# A nanobody against the strand face of acetolactate synthase

An arginine on a strand near the N terminus marks this site on acetolactate synthase from Edaphobacter. Around it, neighbouring strands present small hydrophobic side chains among charged ones. The binder is a 126-residue nanobody, numbered sequentially along its chain, as is the target. Every structure here is computed, and every binding outcome is inferred from those structures, never measured.

Target sequence: MVWTYRITAVARPRLVMRLAQVYDQHLLEIDRMSIVRERDVTAVRIEVQCDEYLAHRIHAKLYRLTDIAHVELSNAQEGIVSEGDIPSPNAPSQFDPMTPQP

Starting nanobody: QVQLVESGGGLVQAGGSLRLSCAVSGRTFSSYAMGWFRQAPGKEREFVAGISASDGSTYVADSAKGRFTISRDNAKNSVYLQMDSLKPEDTALYYCAADRAVSLIFLRFLQFIDYWGQGTQVTVSS

Modelled complex:
Amino acid sequence: MVWTYRITAVARPRLVMRLAQVYDQHLLEIDRMSIVRERDVTAVRIEVQCDEYLAHRIHAKLYRLTDIAHVELSNAQEGIVSEGDIPSPNAPSQFDPMTPQP
Amino acid sequence: QVQLVESGGGLVQAGGSLRLSCAVSGRTFSSYAMGWFRQAPGKEREFVAGISASDGSTYVADSAKGRFTISRDNAKNSVYLQMDSLKPEDTALYYCAADRAVSLIFLRFLQFIDYWGQGTQVTVSS
Repeated sequence: MVWTYRITAVARPRLVMRLAQVYDQHLLEIDRMSIVRERDVTAVRIEVQCDEYLAHRIHAKLYRLTDIAHVELSNAQEGIVSEGDIPSPNAPSQFDPMTPQP
Repeated sequence: QVQLVESGGGLVQAGGSLRLSCAVSGRTFSSYAMGWFRQAPGKEREFVAGISASDGSTYVADSAKGRFTISRDNAKNSVYLQMDSLKPEDTALYYCAADRAVSLIFLRFLQFIDYWGQGTQVTVSS
């Protein structure tokens, strides 16, 4: 099953390497990775193939990393939304839309 | 599976207005952040505006700020782009875009977009 992680973090050196290490520690290959760095924020999209149990464990691990502001987990399976770790439309707004400060 | 169909494009004189619509078919429209991109001939596709799934907050590119307004109607599964004070440089193919994300930053860049429409042409004559 394909899982997608959408990660927003404080822009720091080696952030991408630290994210990749989480997947490597679980012997997972990253199928796709997209990165945008914009001033103080880094946005990353990562796609992997694994079972649902491992996907949620990785999500929990990413959530605890330093500099991570938000992690969204979703699957690409049509018509099915994974429970628990996929942000709901009513999720707390601490994870606000990006507005450039400077 | 989500399909996006744009409409409302056309020819308009500079200073005029136009409203684009994007009909979204498929399940869970309310779970998608929605946006508009545009591509002028010989140029790269660029972000125009986005609207959040969660609280309806919006973000408009600097080139369109104050002139374009994005909105959504969850009851009609539709997204709209109101374009006012149009300029010849707004001439482009306008694409509706969708992504399953809470944060609008994932709508601002091409590489994050899950679904695209086929586009609707907007031509602004001077």

At the start, CDR3 supplies most of the contacts. Its Asp99 and Asp114 form salt bridges with target Arg6 and Arg45, while Phe106 and Phe112 rest on the strands. Each trial modifies the running best, and all swaps are in the binder.

## Aromatic positions in CDR3

Trial 1 introduces Ser30→Ala in CDR1, Ser54→Asp in CDR2 and Phe112→Trp in CDR3, and the predicted complex is far weaker. No reliable pose emerges. Neither serine has a steady contact, whereas Phe112 covers target Ser34, Val36, Ala43 and Arg45. The larger indole may not fit there, although the swaps cannot be separated.

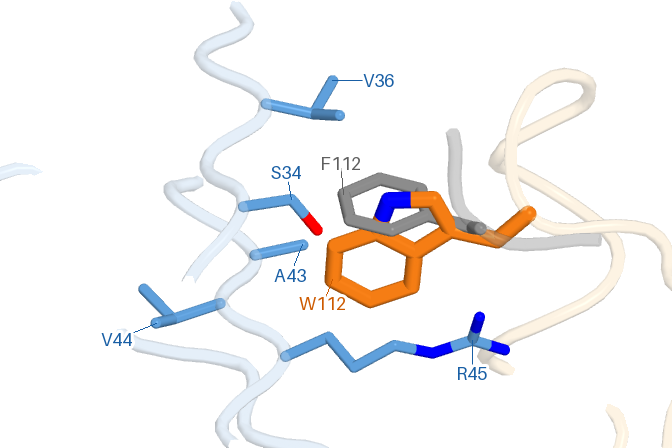
Phe112→Trp near target Val36, Ala43 and Arg45, with the old side chain gray, the new one orange and target residues blue. These views use one predicted model apiece and draw its polar contacts as dashes; the discussion ignores those that don't recur across predictions.

With Ala101→Trp and Phe109→Asn in trial 2, the binder is predicted to engage the target far less readily. Again the pose is unresolved. Ala101 only grazes target Arg6 and Glu72, and tryptophan could crowd that spot, while asparagine removes the ring that lies on target Val36. Either could be responsible.

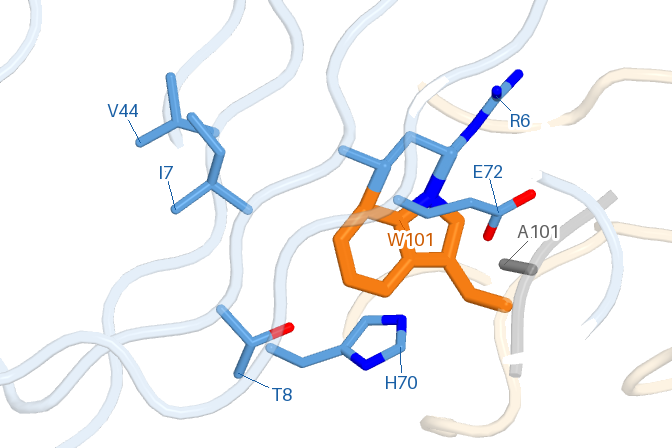
Ala101→Trp with target Arg6, Thr8, His70 and Glu72.

## Position 100 and its surroundings

Against the running best, still the starting design, Arg100→Tyr in trial 3 likely ties on binding. Both residues hydrogen bond to target Arg6 through the backbone, which needs no particular side chain. The ring adds packing on target Ser74, Ala76 and Val81 without a predicted benefit, and the swap is set aside.

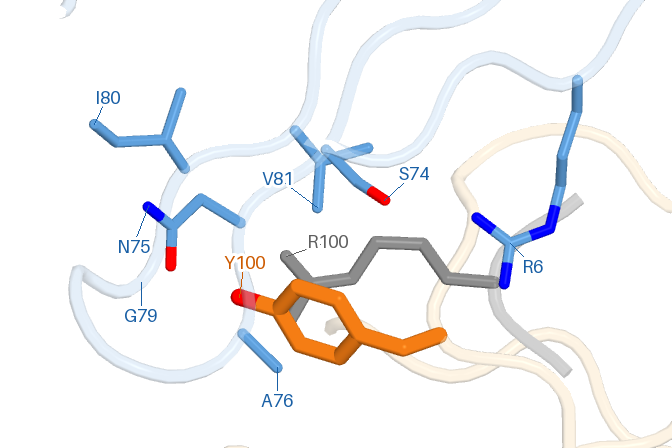
Arg100→Tyr with target Arg6, Ser74, Ala76 and Val81.

When trial 4 combines Tyr59→Ile, Arg100→Tyr and Phe109→Tyr, the modelled complex is tighter. In CDR2, Ile59 keeps the contact with target Pro100, and binder Tyr100 sits as in trial 3. Tyr109 retains target Val36 and now packs against and hydrogen bonds to Glu38, suiting a spot where a hydrophobic residue adjoins an acid. Since Tyr100 alone ties, the gain probably involves another swap. All three carry forward.

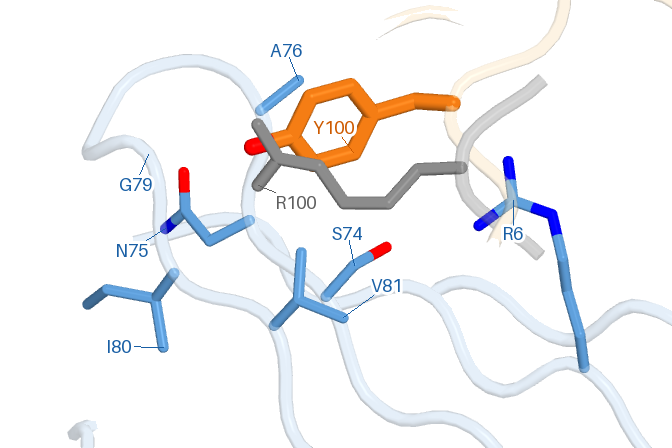
Arg100→Tyr with target Arg6, Ser74, Ala76, Gly79 and Val81.

Given Tyr100→Glu and Ile105→Phe in trial 5, the binder is expected to bind less readily. The pose shifts, and Glu100 loses both the ring's packing and the backbone bond, merely brushing target Arg6, Ser74 and Asn75. Phe105 keeps target Thr8 but trades Pro97 for Pro100. The acid may suit this position poorly, though its effect is not isolated.

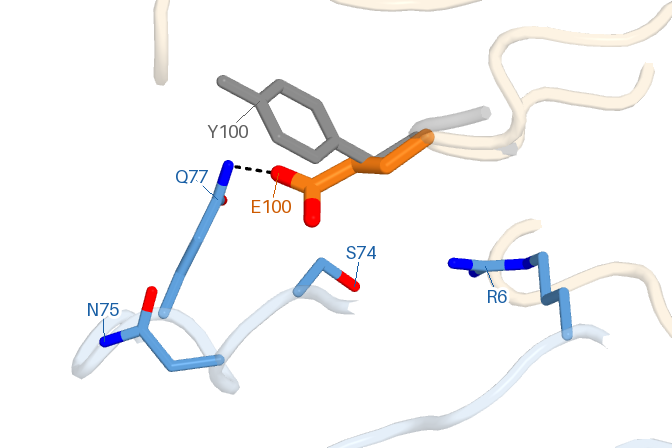
Tyr100→Glu near target Arg6, Ser74 and Asn75, with the old binder laid onto the new pose.

Against the running best, trial 6, with Arg27→Leu, Tyr100→Asp and Phe112→Tyr, likely loses heavily on binding. No dependable pose is found. Arg27 in CDR1 has only a glancing contact with target Gln77 to lose. Likelier causes are another acid at position 100 or the added hydroxyl at 112, which may be hard to accommodate against target Val36, Ala43 and Val44.

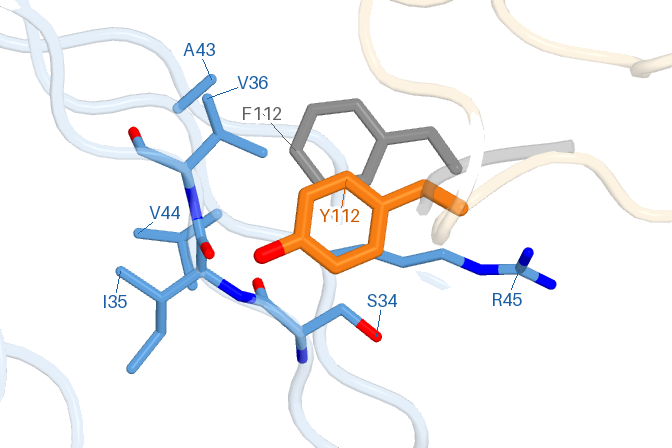
Phe112→Tyr near target Val36, Ala43, Val44 and Arg45, with the variant laid onto the earlier design's pose.

When Ala101→Gln and Ile113→Trp enter in trial 7, the computed complex is weaker. Gln101 packs on target Arg6 as alanine does, while Trp113 loses a marginal contact with Arg45. The pose moves: binder Tyr100 leaves target Ser74 and Val81 for Gly79, and Val102 leaves target Glu83. The added bulk may displace the loop, but the contacts do not single out either swap.

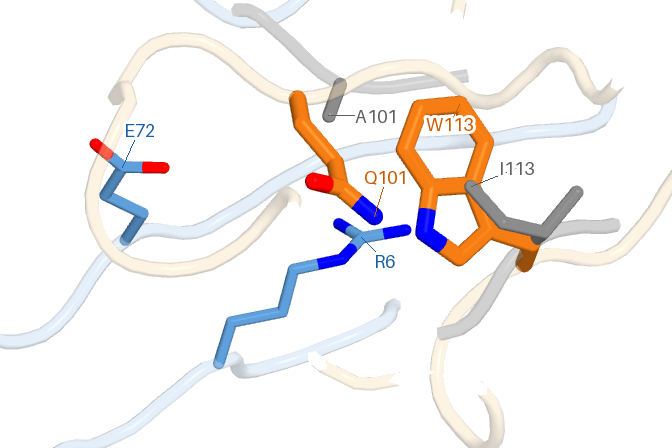
Ala101→Gln and Ile113→Trp with target Arg6 and Glu72.

## The middle of CDR3

Carrying Ser103→Lys and Gln111→Met in trial 8, the binder is predicted to bind more readily. The pose shifts here too. Lys103 exchanges serine's backbone bond to target Glu72 for a salt bridge with Asp85 and packing on His70 and Asp96. Met111 packs on target Ser34 and Val36, which glutamine scarcely reaches, and adds a backbone bond to Ser34. Charge pairing and hydrophobic cover are both plausible contributors, and both swaps are kept.

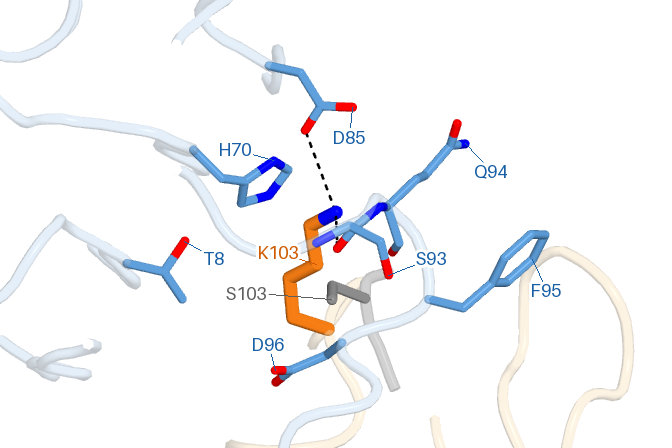
Ser103→Lys with target His70, Asp85 and Asp96.

Against the new running best, Leu110→Pro in trial 9 likely wins on binding. Neither residue touches the target steadily, and binder Tyr109 even loses its packing on target Glu38, so the contacts do not explain the gain. Proline restricts the backbone and may hold CDR3 in a suitable shape. It carries forward.

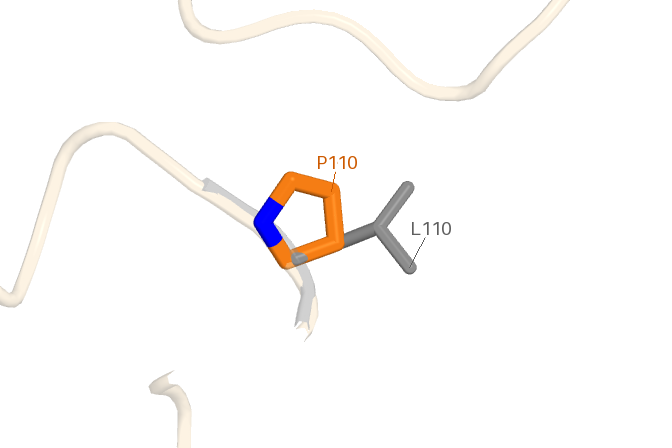
Leu110→Pro, with no target residue close enough to be drawn.

When Arg108→Gln is introduced in trial 10, the predicted complex is about as tight as before. The salt bridge with target Glu38 disappears, leaving a faint contact with Met98. That bridge apparently contributes little, perhaps because water competes for the charges. The running best keeps Arg108.

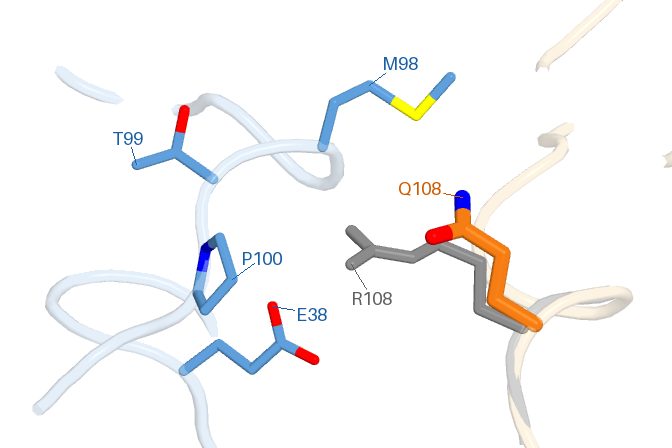
Arg108→Gln with target Glu38, Met98 and Pro100.

## Around target Arg6

With Tyr100→Leu and Asp114→Glu in trial 11, the binder is expected to bind much as before. Leu100 preserves the backbone bond to target Arg6 and the packing on Gly79 and Ile80. Glu114 still pairs with Arg6 and Arg45. Neither a ring at 100 nor an exact acid length at 114 seems necessary, and neither swap is adopted.

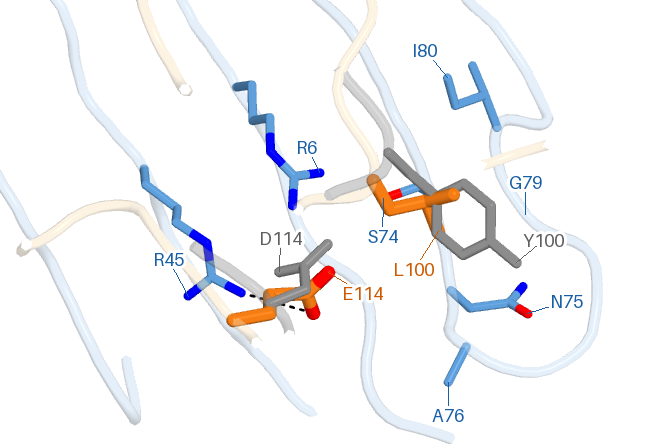
Tyr100→Leu and Asp114→Glu with target Arg6, Arg45, Gly79 and Ile80.

Against the running best, Arg27→Ser with Tyr100→Phe in trial 12 likely ties on binding. Arg27 by now packs on target Gln77 and Glu78 and hydrogen bonds to the Gln77 backbone, all of which serine gives up. Phe100 keeps the bond to Arg6 and lies on target Ser74, Ala76 and Gly79. The CDR1 contact and the tyrosine hydroxyl both appear dispensable, and the running best stands.

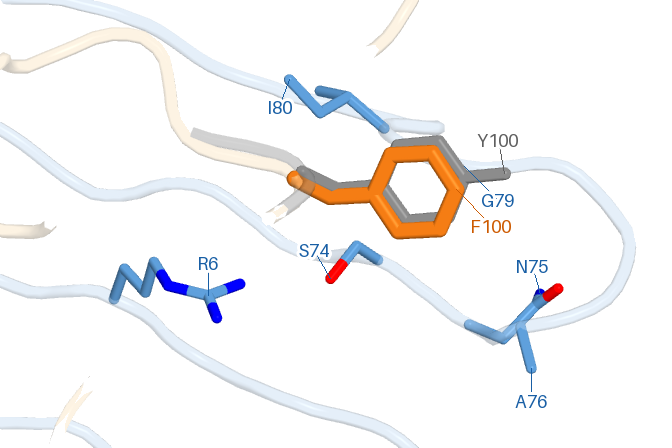
Tyr100→Phe with target Arg6, Ser74, Ala76 and Gly79.

When trial 13 brings in Asp99→Glu and Lys103→Glu, the modelled complex is weaker. Glu99 retains the salt bridge to target Arg6 but no longer packs on it. Glu103 stays on target His70 and gains a hydrogen bond to Thr8, yet loses the Asp85 bridge. Placing a negative charge near target Asp85 and Glu72 is a plausible cause, though it is not tested alone.

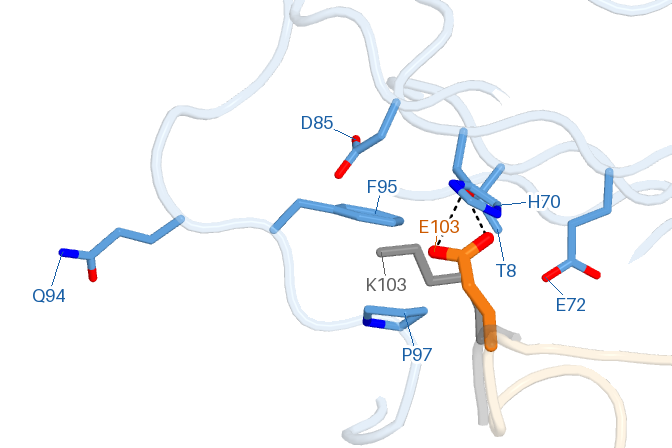
Lys103→Glu with target Thr8, His70, Glu72 and Asp85.

Bearing Tyr100→Phe and Ala101→Phe in trial 14, the binder is predicted to bind far less readily. Phe100 keeps tyrosine's contacts and is tolerated in trial 12, which points to position 101. The new ring there packs on target Arg6, while binder Asp99 loses packing on Arg6, Val102 leaves Glu83 and Arg108 loses its Glu38 bridge. Bulk at 101 probably disturbs the loop's seating, consistent with trials 2 and 7.

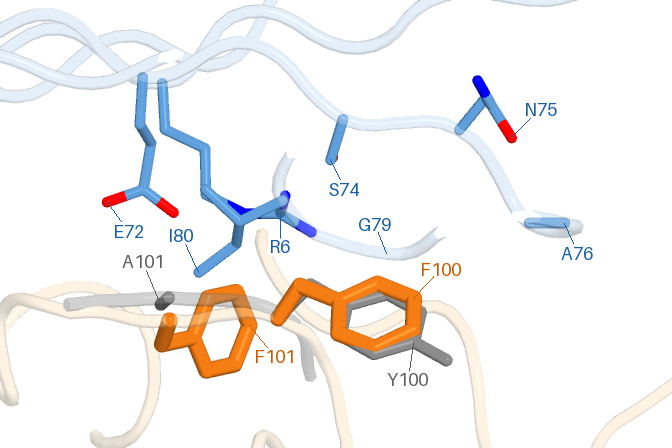
Tyr100→Phe and Ala101→Phe with target Arg6, Glu72, Gly79 and Ile80.

## Charges along CDR3

Against the running best, trial 15, with Lys103→Ser, Arg108→Leu and Met111→Glu, likely loses by a wide margin on binding. Ser103 regains the backbone bond to target Glu72 but gives up His70 and Asp85. Leu108 leaves Glu38 for target Pro100, and Glu111 forms a backbone bond to Ser34 without methionine's packing on Ser34 and Val36. Because losing the Glu38 bridge is tolerated in trial 10, positions 103 and 111 are the stronger suspects.

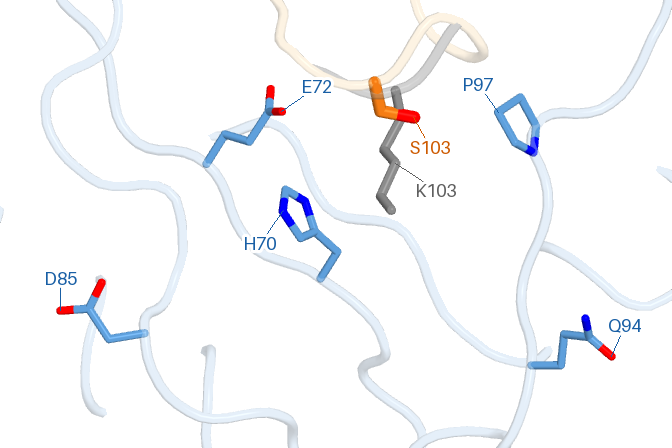
Lys103→Ser with target His70, Glu72 and Asp85.

When Ile105→Phe and Asp114→Ser are introduced in trial 16, the computed complex is weaker. Phe105 extends from target Ala43 onto Thr8 and Val41. Ser114 replaces the salt bridges to target Arg6 and Arg45 with a hydrogen bond to Arg45, and binder Tyr100 loses its backbone bond to Arg6. The missing charge may outweigh the extra packing, but Phe105 also appears in trial 5 and could share responsibility.

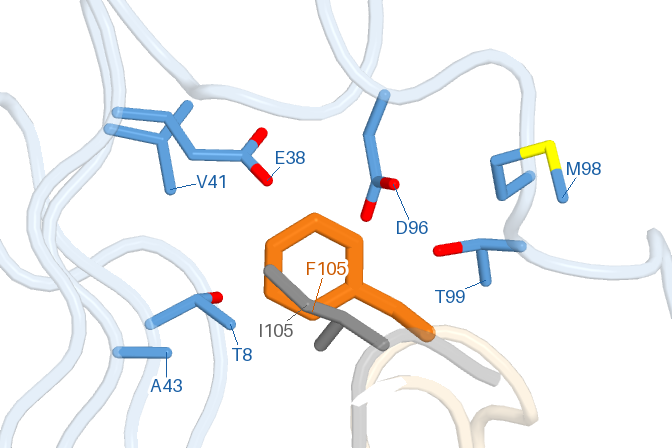
Ile105→Phe with target Thr8, Val41 and Ala43.

## The preferred interface

The best design comes from trial 9 and carries Tyr59→Ile, Arg100→Tyr, Ser103→Lys, Phe109→Tyr, Leu110→Pro and Gln111→Met. Its interface is confidently modelled, and it is predicted to bind far better than the starting nanobody.

Final nanobody: QVQLVESGGGLVQAGGSLRLSCAVSGRTFSSYAMGWFRQAPGKEREFVAGISASDGSTIVADSAKGRFTISRDNAKNSVYLQMDSLKPEDTALYYCAADYAVKLIFLRYPMFIDYWGQGTQVTVSS

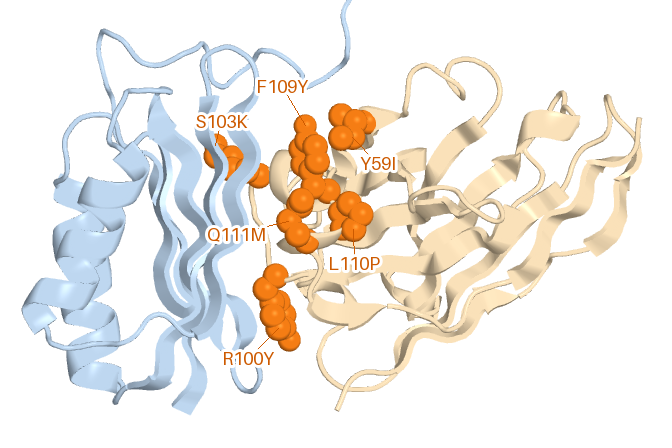
The whole final complex, with the target pale blue, the binder pale orange and side chains that differ from the start as orange spheres.

The predictions favor a CDR3 that pairs with the target's charges and covers its small hydrophobic residues. Acids at binder positions 99 and 114 meet target Arg6, with 114 also reaching Arg45, and Lys103 meets Asp85. Phe106, Tyr109, Met111 and Phe112 cover the strands around target Ile7, Val36 and Ala43, with Tyr109 also bonding to Glu38. Backbone bonds from positions 100 and 102 hold target Arg6 and Glu72, and Pro110 helps without direct contact. Position 100 accepts tyrosine, phenylalanine or leucine, while the arginines at 27 and 108 seem optional.

The clearest thing to avoid is bulk at 101, where alanine is favored. On evidence from combined swaps only, the predictions also disfavor acids at 100, 103 or 111, phenylalanine at 105, loss of the ring at 109, a larger ring at 112 and loss of the negative charge at 114.